Client: The target is dynein regulatory complex subunit 2, from Platyhelminthes: MAKKKLKNMTEAEKAARLEQQRLAALAAAKKKEDLLHLYLKNKLEKEEQITKINTLKLNHQWRMLLRKAKSKEVKNDLQILKSTFDRIKDRKENILKTLNKELEQSEEQYMMSMRNHLHNLDLLVG

The starting minibinder is: SEEEKIEILSDAAMIKDIADEMIAKKEERLKENGGDDSEEILEDIELIREFADIFMEWFESELKAA

Here is the predicted structure of the unmutated complex.
């Protein structure tokens, strides 16, 4: 544990220490943001798995109900409902793909920013 | 999120409205025809209701995941 020898610090040493503390605070804030991104990513993956299971159940029930349909009119009605549902499902899947892509891009931007800060810090320390 | 839940509820309402409209048209035919023709129409109405219930179940599961 380093003892406090701050009383002998020059103004240049005080400025460097403040900048290091500022960079550490920025890194801590980014770590919290990264944990939030990981949580959201895991939540999106969970939703994807649940939707896949529910869709398999629905497709099975759809096939069962279509076998019960005797008239051409009701088969057409059921197909209209299924088509409407499929359009809704496809729209949701596209939204999820877009959100996952935005999370991946945010992670890449964070990694690029962190590398730049570490590079700049190395230049200062020399 | 709340925006996602509102959108899911709106989508569920649209599917239910379409199914209810199909059922209403078939109920009008029941009143016009009467007699034994109505057994087939009633079966068709029940199938549409069962299918709508399956979709509502799917939307409910999506609400829980949101």
């Amino acid at each position: 544990m380093a003892k406090k020898k701050l009383k002998n610090m020059t103004e240049a040493e005080k400025a460097a220490r403040l900048e290091q503390q500022r960079l550490a605070a920025l890194a801590a804030a980014k770590k919290k943001e990264d944990l939030l991104h990981l949580y959201l990513k895991n939540k999106l993956e969970k939703e994807e798995q649940i939707t896949k299971i529910n869709t398999l159940k629905l497709n099975h029930q759809w096939r069962m109900l279509l076998r019960k349909a005797k008239s051409k009119e009701v088969k057409n009605d059921l197909q209209i409902l299924k088509s409407t549902f499929d359009r809704i499902k496809d729209r949701k899947e596209n939204i999820l793909k877009t959100l996952n892509k935005e999370l991946e891009q945010s992670e890449e931007q964070y990694m690029m920013s962190m590398r730049n800060h570490l590079h700049n810090l190395d230049l200062l320390v020399g | 999120s709340e925006e996602e839940k509102i959108e899911i509820l709106s989508d569920a309402a649209m599917i239910k409205d379409i199914a209810d409209e199909m059922i209403a048209k078939k109920e009008e035919r029941l009143k016009e025809n009467g007699g034994d023709d109505s057994e087939e129409i009633l079966e068709d109405i029940e199938l549409i209701r069962e299918f709508a219930d399956i979709f509502m179940e799917w939307f409910e599961s999506e609400l829980k995941a949101a």

Consultant: All structures and changes in binding discussed here are computed predictions, with no measurement to confirm them.

Client: Round 1 is E3A, in the binder's first helix, where E3 has no lasting contact with the target. What happens?

Consultant: Predicted affinity stays about level. The alanine makes no lasting contact either, so the position probably matters little. The starting design remains the running best.

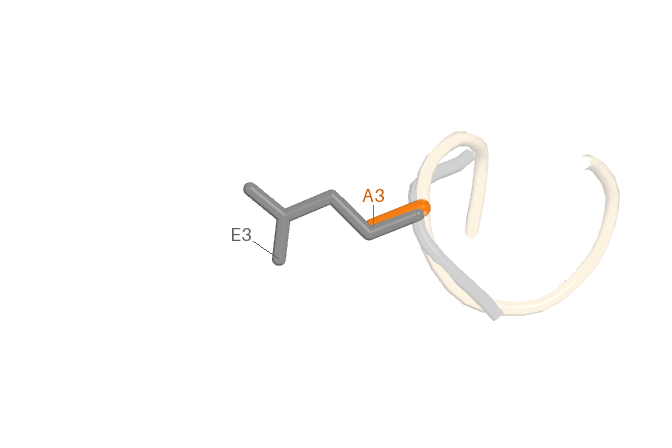
Binder swap E3A, with no target residue near enough to draw; close-ups show the old side chain in gray, the new one in orange and target residues in blue. Only one of the repeated predictions is pictured each time, with dashes for its possible hydrogen bonds; only those that persist from model to model count as bonds in the text.

Client: Round 2 pairs E40S and D44E in the second helix. E40 grazes target S71, while D44 hydrogen-bonds to S71 and rests against target V74.

Consultant: Predicted affinity falls, and the binder can no longer be placed reliably. The longer glutamate may fit poorly beside the target's loop at S71, but the swaps cannot be judged separately. Neither is kept.

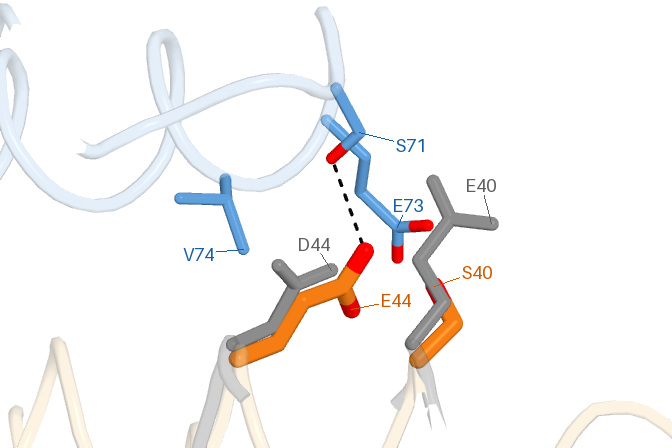
Binder swaps D44E and E40S, with target S71, E73 and V74.

Client: What about L47G in round 3? The binder's leucine lies against target K68 and A69.

Consultant: It lowers predicted affinity and leaves the binding arrangement uncertain. Glycine has no side chain to cover those residues and tends to loosen a helix, either of which could explain the loss. The leucine stays.

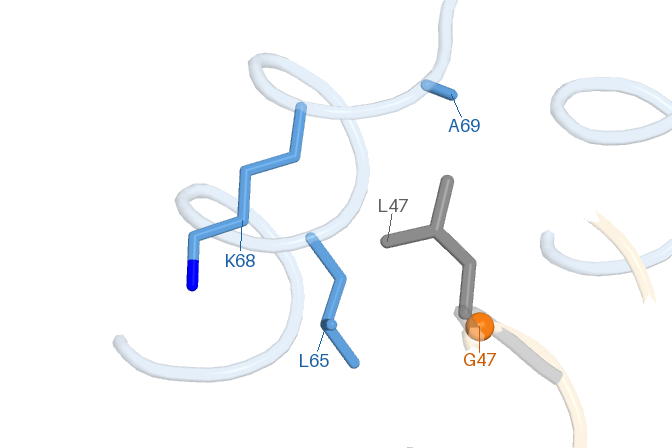
Binder swap L47G, with target L65, K68 and A69.

Client: Round 4 combines D44E and L47F, changing the binder residues that meet target S71 and V74, and K68 and A69, respectively.

Consultant: Predicted affinity falls, with no trustworthy model of the complex. Both side chains grow, so they may crowd the target's loop, though neither can be blamed individually. Both are dropped.

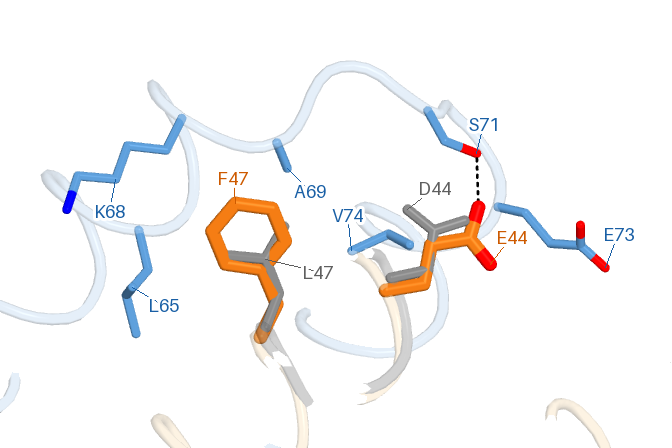
Binder swaps L47F and D44E, with target L65, K68, A69, S71, E73 and V74.

Client: Round 5 has D44R and E50D. D44 meets target S71 and V74; binder E50 touches target L65 and forms a salt bridge with K68.

Consultant: Predicted affinity falls sharply, and the binder's placement is again unclear. Arginine brings bulk and a reversed charge, while aspartate shortens the reach toward the target's lysine. Either or both could be responsible, and the running best is unchanged.

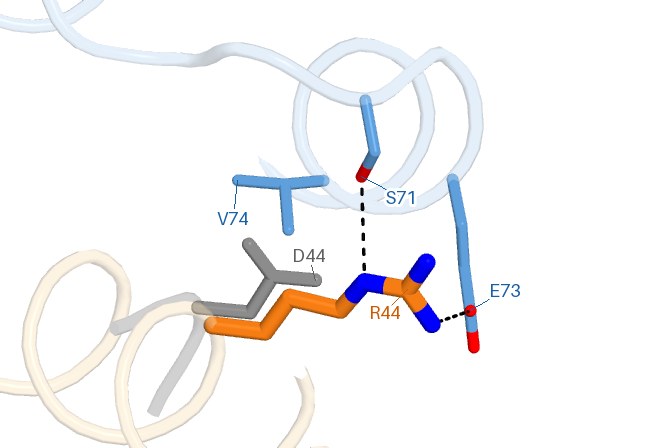
Binder swap D44R, with target S71, E73 and V74.

Client: Round 6 is E7K, in the first helix. The glutamate forms a salt bridge with target R91.

Consultant: There is little change in predicted affinity. The lysine lies against R91 despite their shared positive charge, which suggests the salt bridge contributes little. The swap is not adopted.

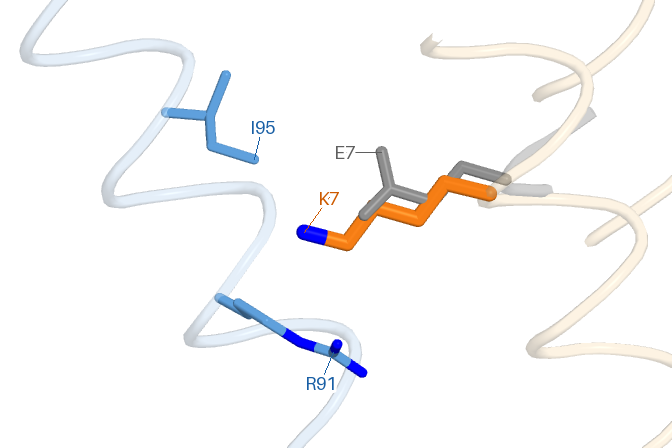
Binder swap E7K, with target R91 and I95.

Client: Round 7 is A65G, near the end of the second helix. The alanine only brushes target K43, E47 and I50.

Consultant: Predicted affinity holds roughly steady. Glycine remains just within reach of K43 and E47, and binder W58 gains a hydrogen bond to target T55. The alanine presumably had little contact to lose, and the running best stands.

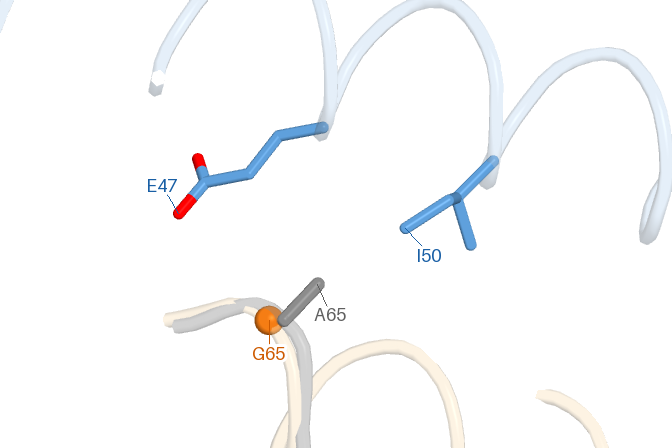
Binder swap A65G, with target E47 and I50.

Client: And S61A in round 8? That serine, also in the second helix, skims target N54.

Consultant: Predicted affinity rises, and S61A enters the running best. Alanine is just as marginal a contact for N54, so direct packing does not explain the gain. It favors a helix more than serine does and may steady this stretch. Binder W58 also gains the hydrogen bond to target T55, though that bond appeared in round 7 without a benefit.

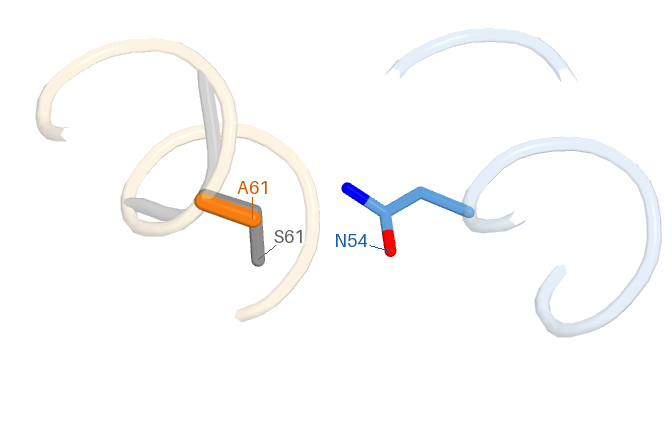
Binder swap S61A, with target N54.

Client: Round 9 is K26Y, in the first helix. The lysine forms salt bridges with target E73 and D77.

Consultant: Up goes predicted affinity, and K26Y joins S61A in the running best. The tyrosine lies against E73 and hydrogen-bonds to D77, while binder K25 takes over the salt bridges to both. Binder D44 loses its hydrogen bond to target S71. The likely benefit is that a ring adds contact surface while its neighbor preserves the charge pairing.

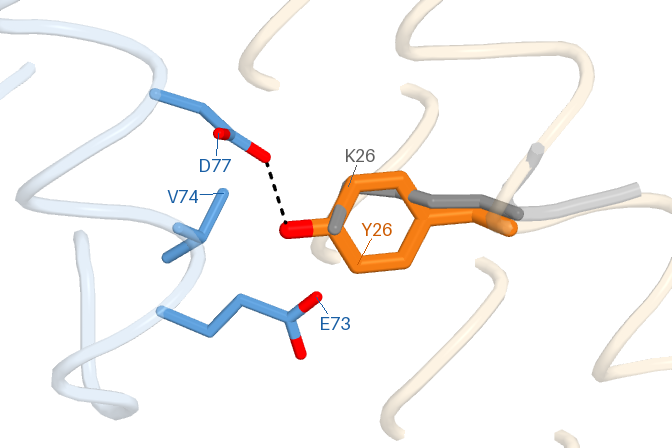
Binder swap K26Y, with target E73, V74 and D77.

Client: Round 10 is F51Y. In the second helix, this phenylalanine sits among target W62, L65, L78, L81 and K82.

Consultant: Predicted affinity falls. Tyrosine keeps those neighbors and adds a hydrogen bond to W62, while binder W58 loses its bond to target T55. Burying a hydroxyl in this largely nonpolar pocket probably costs more than the new bond repays. F51 stays.

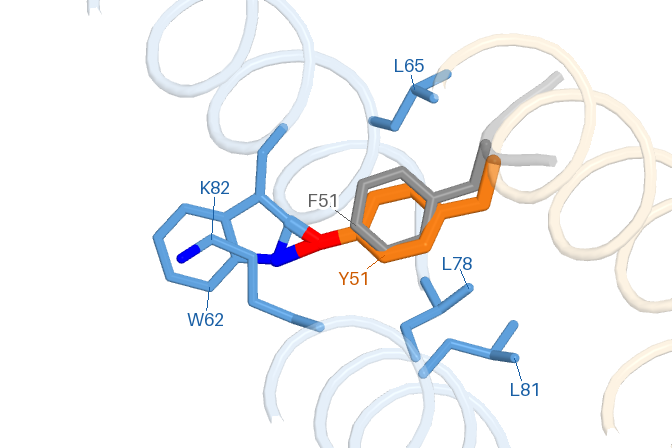
Binder swap F51Y, with target W62, L65, L78, L81 and K82.

Client: In round 11, M14E replaces a first-helix methionine that leans on target I88.

Consultant: Predicted affinity is essentially unchanged. The glutamate gives up I88 and forms a salt bridge with target R87, apparently an even trade. The running best keeps M14.

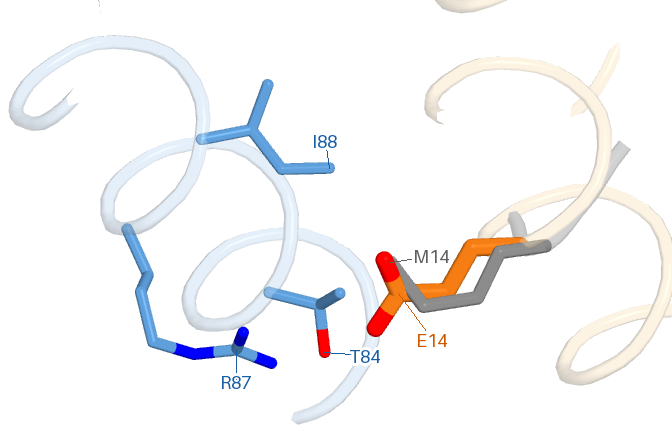
Binder swap M14E, with target T84, R87 and I88.

Client: Round 12 puts F51Y together with I54L. F51 occupies the pocket around target W62 and L78, and binder I54 touches target L58, Q61 and L65.

Consultant: The pair brings a fall in predicted affinity and is discarded. Both new residues keep the old neighbors, and the tyrosine makes no hydrogen bond to W62 this time. Since F51Y was unfavorable alone, it could account for the result; the leucine's own effect is unknown.

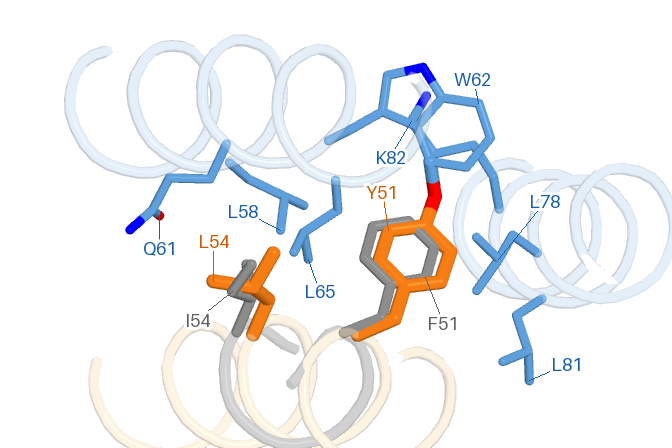
Binder swaps F51Y and I54L, with target L58, Q61, W62, L65, L78, L81 and K82.

Client: Round 13 is D44T by itself. In the running best, D44 rests against target V74.

Consultant: Predicted affinity falls, so D44 is retained. Threonine still touches V74, and binder I18 gains target T84. However, binder I48 loses V74, binder A19 loses target L81, and the bond from binder W58 to target T55 disappears. Threonine branches close to the backbone and may shift how the helices sit.

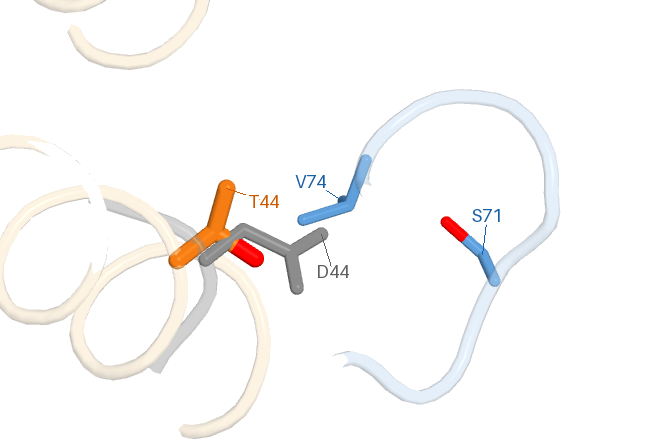
Binder swap D44T, with target S71 and V74.

Client: How does M22K fare in round 14? This first-helix methionine covers target D77, I80 and L81.

Consultant: Predicted affinity drops. Lysine still reaches D77 and I80 and makes a salt bridge with D77, but it leaves L81. Nonpolar cover for that leucine seems worth more than the added charge pair, and the methionine stays.

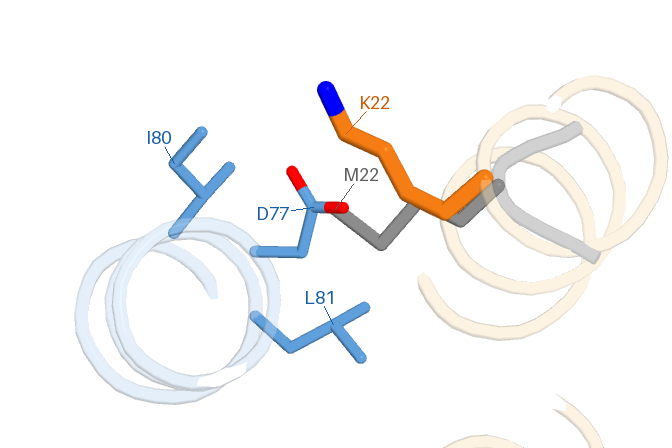
Binder swap M22K, with target D77, I80 and L81.

Client: Round 15 is E4Y. Early in the first helix, this glutamate sits close to the like charge of target E47.

Consultant: Predicted affinity falls, and the swap is left behind. The repulsion is gone, but tyrosine only grazes target K92. Elsewhere, binder D11 gains a salt bridge with K92, while binder F51 loses target L81 and K82 and picks up L66. That shift in the pocket may be the cost, though the contacts do not show why so distant a swap would cause it.

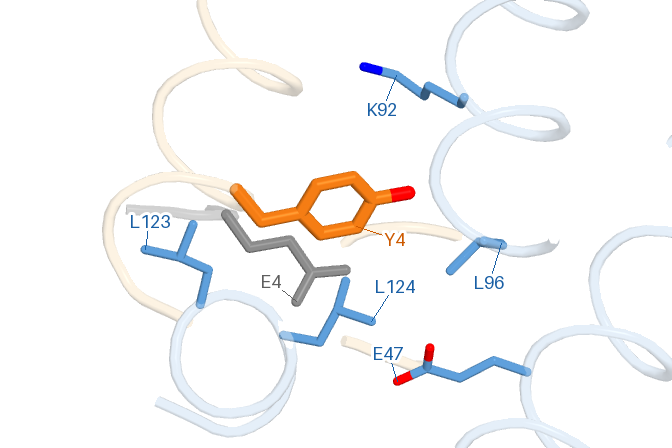
Binder swap E4Y, with target E47, K92, L96, L123 and L124.

Client: Round 16 brings F55L and A65L, both in the second helix. Binder F55 contacts target L58, L81 and F85, and binder A65 touches target I50.

Consultant: Predicted affinity rises substantially, and both swaps enter the running best. Binder L55 retains only target F85, while binder L65 lies against target E47 and I50. Binder Y26 gains target V74, and binder I48 gains D77 and L78. The clash of charges between binder E4 and target E47 disappears, as do binder E50's salt bridge with K68 and binder I54's contact with target L65.

A smaller residue in the middle may let the helices settle closer, while a larger one at the end extends the nonpolar contact. Neither swap appears alone, so the credit belongs to the pair.

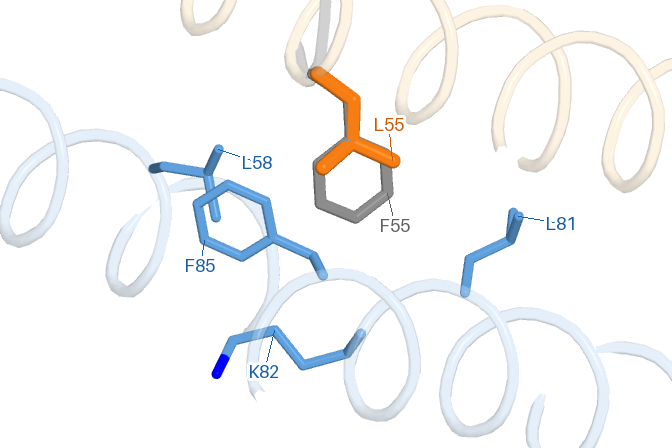
Binder swap F55L, with target L58, L81, K82 and F85.

Client: Round 17 is D11S, in the first helix. The aspartate touches target I88 and forms salt bridges with R91 and K92.

Consultant: Predicted affinity hardly moves. Serine keeps I88 but loses the salt bridges, and binder E62 pairs with K92 instead, which may compensate. The running best keeps D11.

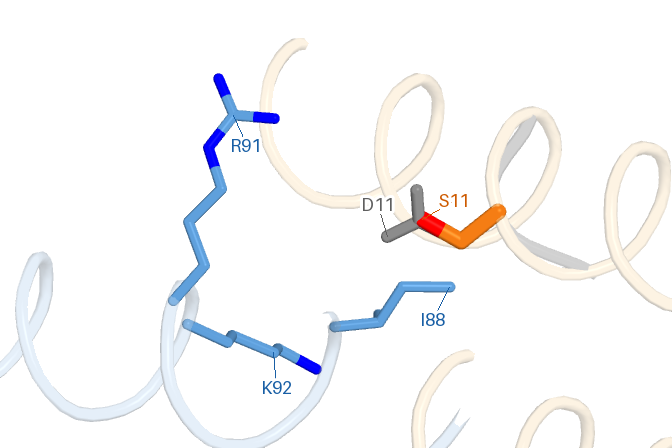
Binder swap D11S, with target I88, R91 and K92.

Client: Round 18 is R29Q, replacing a first-helix arginine that forms a salt bridge with target E73.

Consultant: The result is about the same predicted affinity. Glutamine hydrogen-bonds to E73, and further hydrogen bonds appear from binder Y26 to the backbone of target V74 and from binder D44 to target S71. A neutral polar partner seems sufficient here, but the swap is not carried forward.

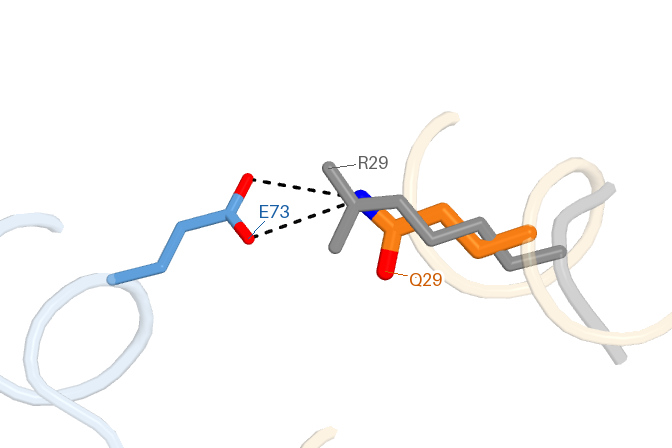
Binder swap R29Q, with target E73.

Client: Round 19 is E7Q, at the binder glutamate that pairs with target R91.

Consultant: Predicted affinity stays much as it was, and so does the running best. Glutamine makes only glancing contact with R91, while binder E62 gains a salt bridge with target K92. As with E7K, the charge at this position appears dispensable.

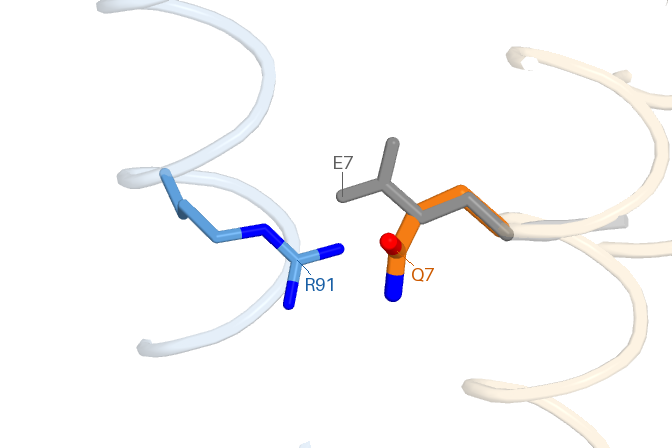
Binder swap E7Q, with target R91.

Client: Which design comes out best overall?

Consultant: The one from round 16, carrying K26Y, F55L, S61A and A65L. Its predicted affinity is far above the starting design's, and its interface is modelled with confidence. Its sequence is: SEEEKIEILSDAAMIKDIADEMIAKYEERLKENGGDDSEEILEDIELIREFADILMEWFEAELKLA

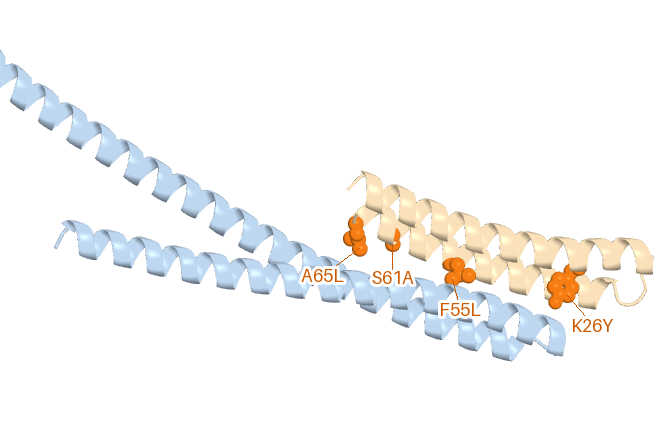
The whole final complex, with the target in pale blue, the binder in pale orange and the side chains that differ from the start as orange spheres.

Client: What does this target want from a binder?

Consultant: The predictions favor nonpolar cover along the target's helices. Binder F51 fills the pocket around target W62, L65, L78 and L81, and binder M22 covers I80 and L81. Binder I15, I18, I48, I54, W58 and F59 make further contacts, though their individual worth is untested. Beside the target's loop, the predictions favor keeping binder D44 and L47.

They also favor tyrosine at binder 26 with K25 alongside, facing target E73 and D77, along with alanine at binder 61 and leucines at binder 55 and 65 taken together. The charges at binder 7, 11 and 29 look individually negotiable, and position 14 accepts either methionine or glutamate.

The changes to avoid, going by the predictions, are a hydroxyl on the ring at binder 51, lysine at 22, glycine at 47, threonine at 44 and tyrosine at 4. A new hydrogen bond or salt bridge does not appear to make up for disturbing the nonpolar core of this interface.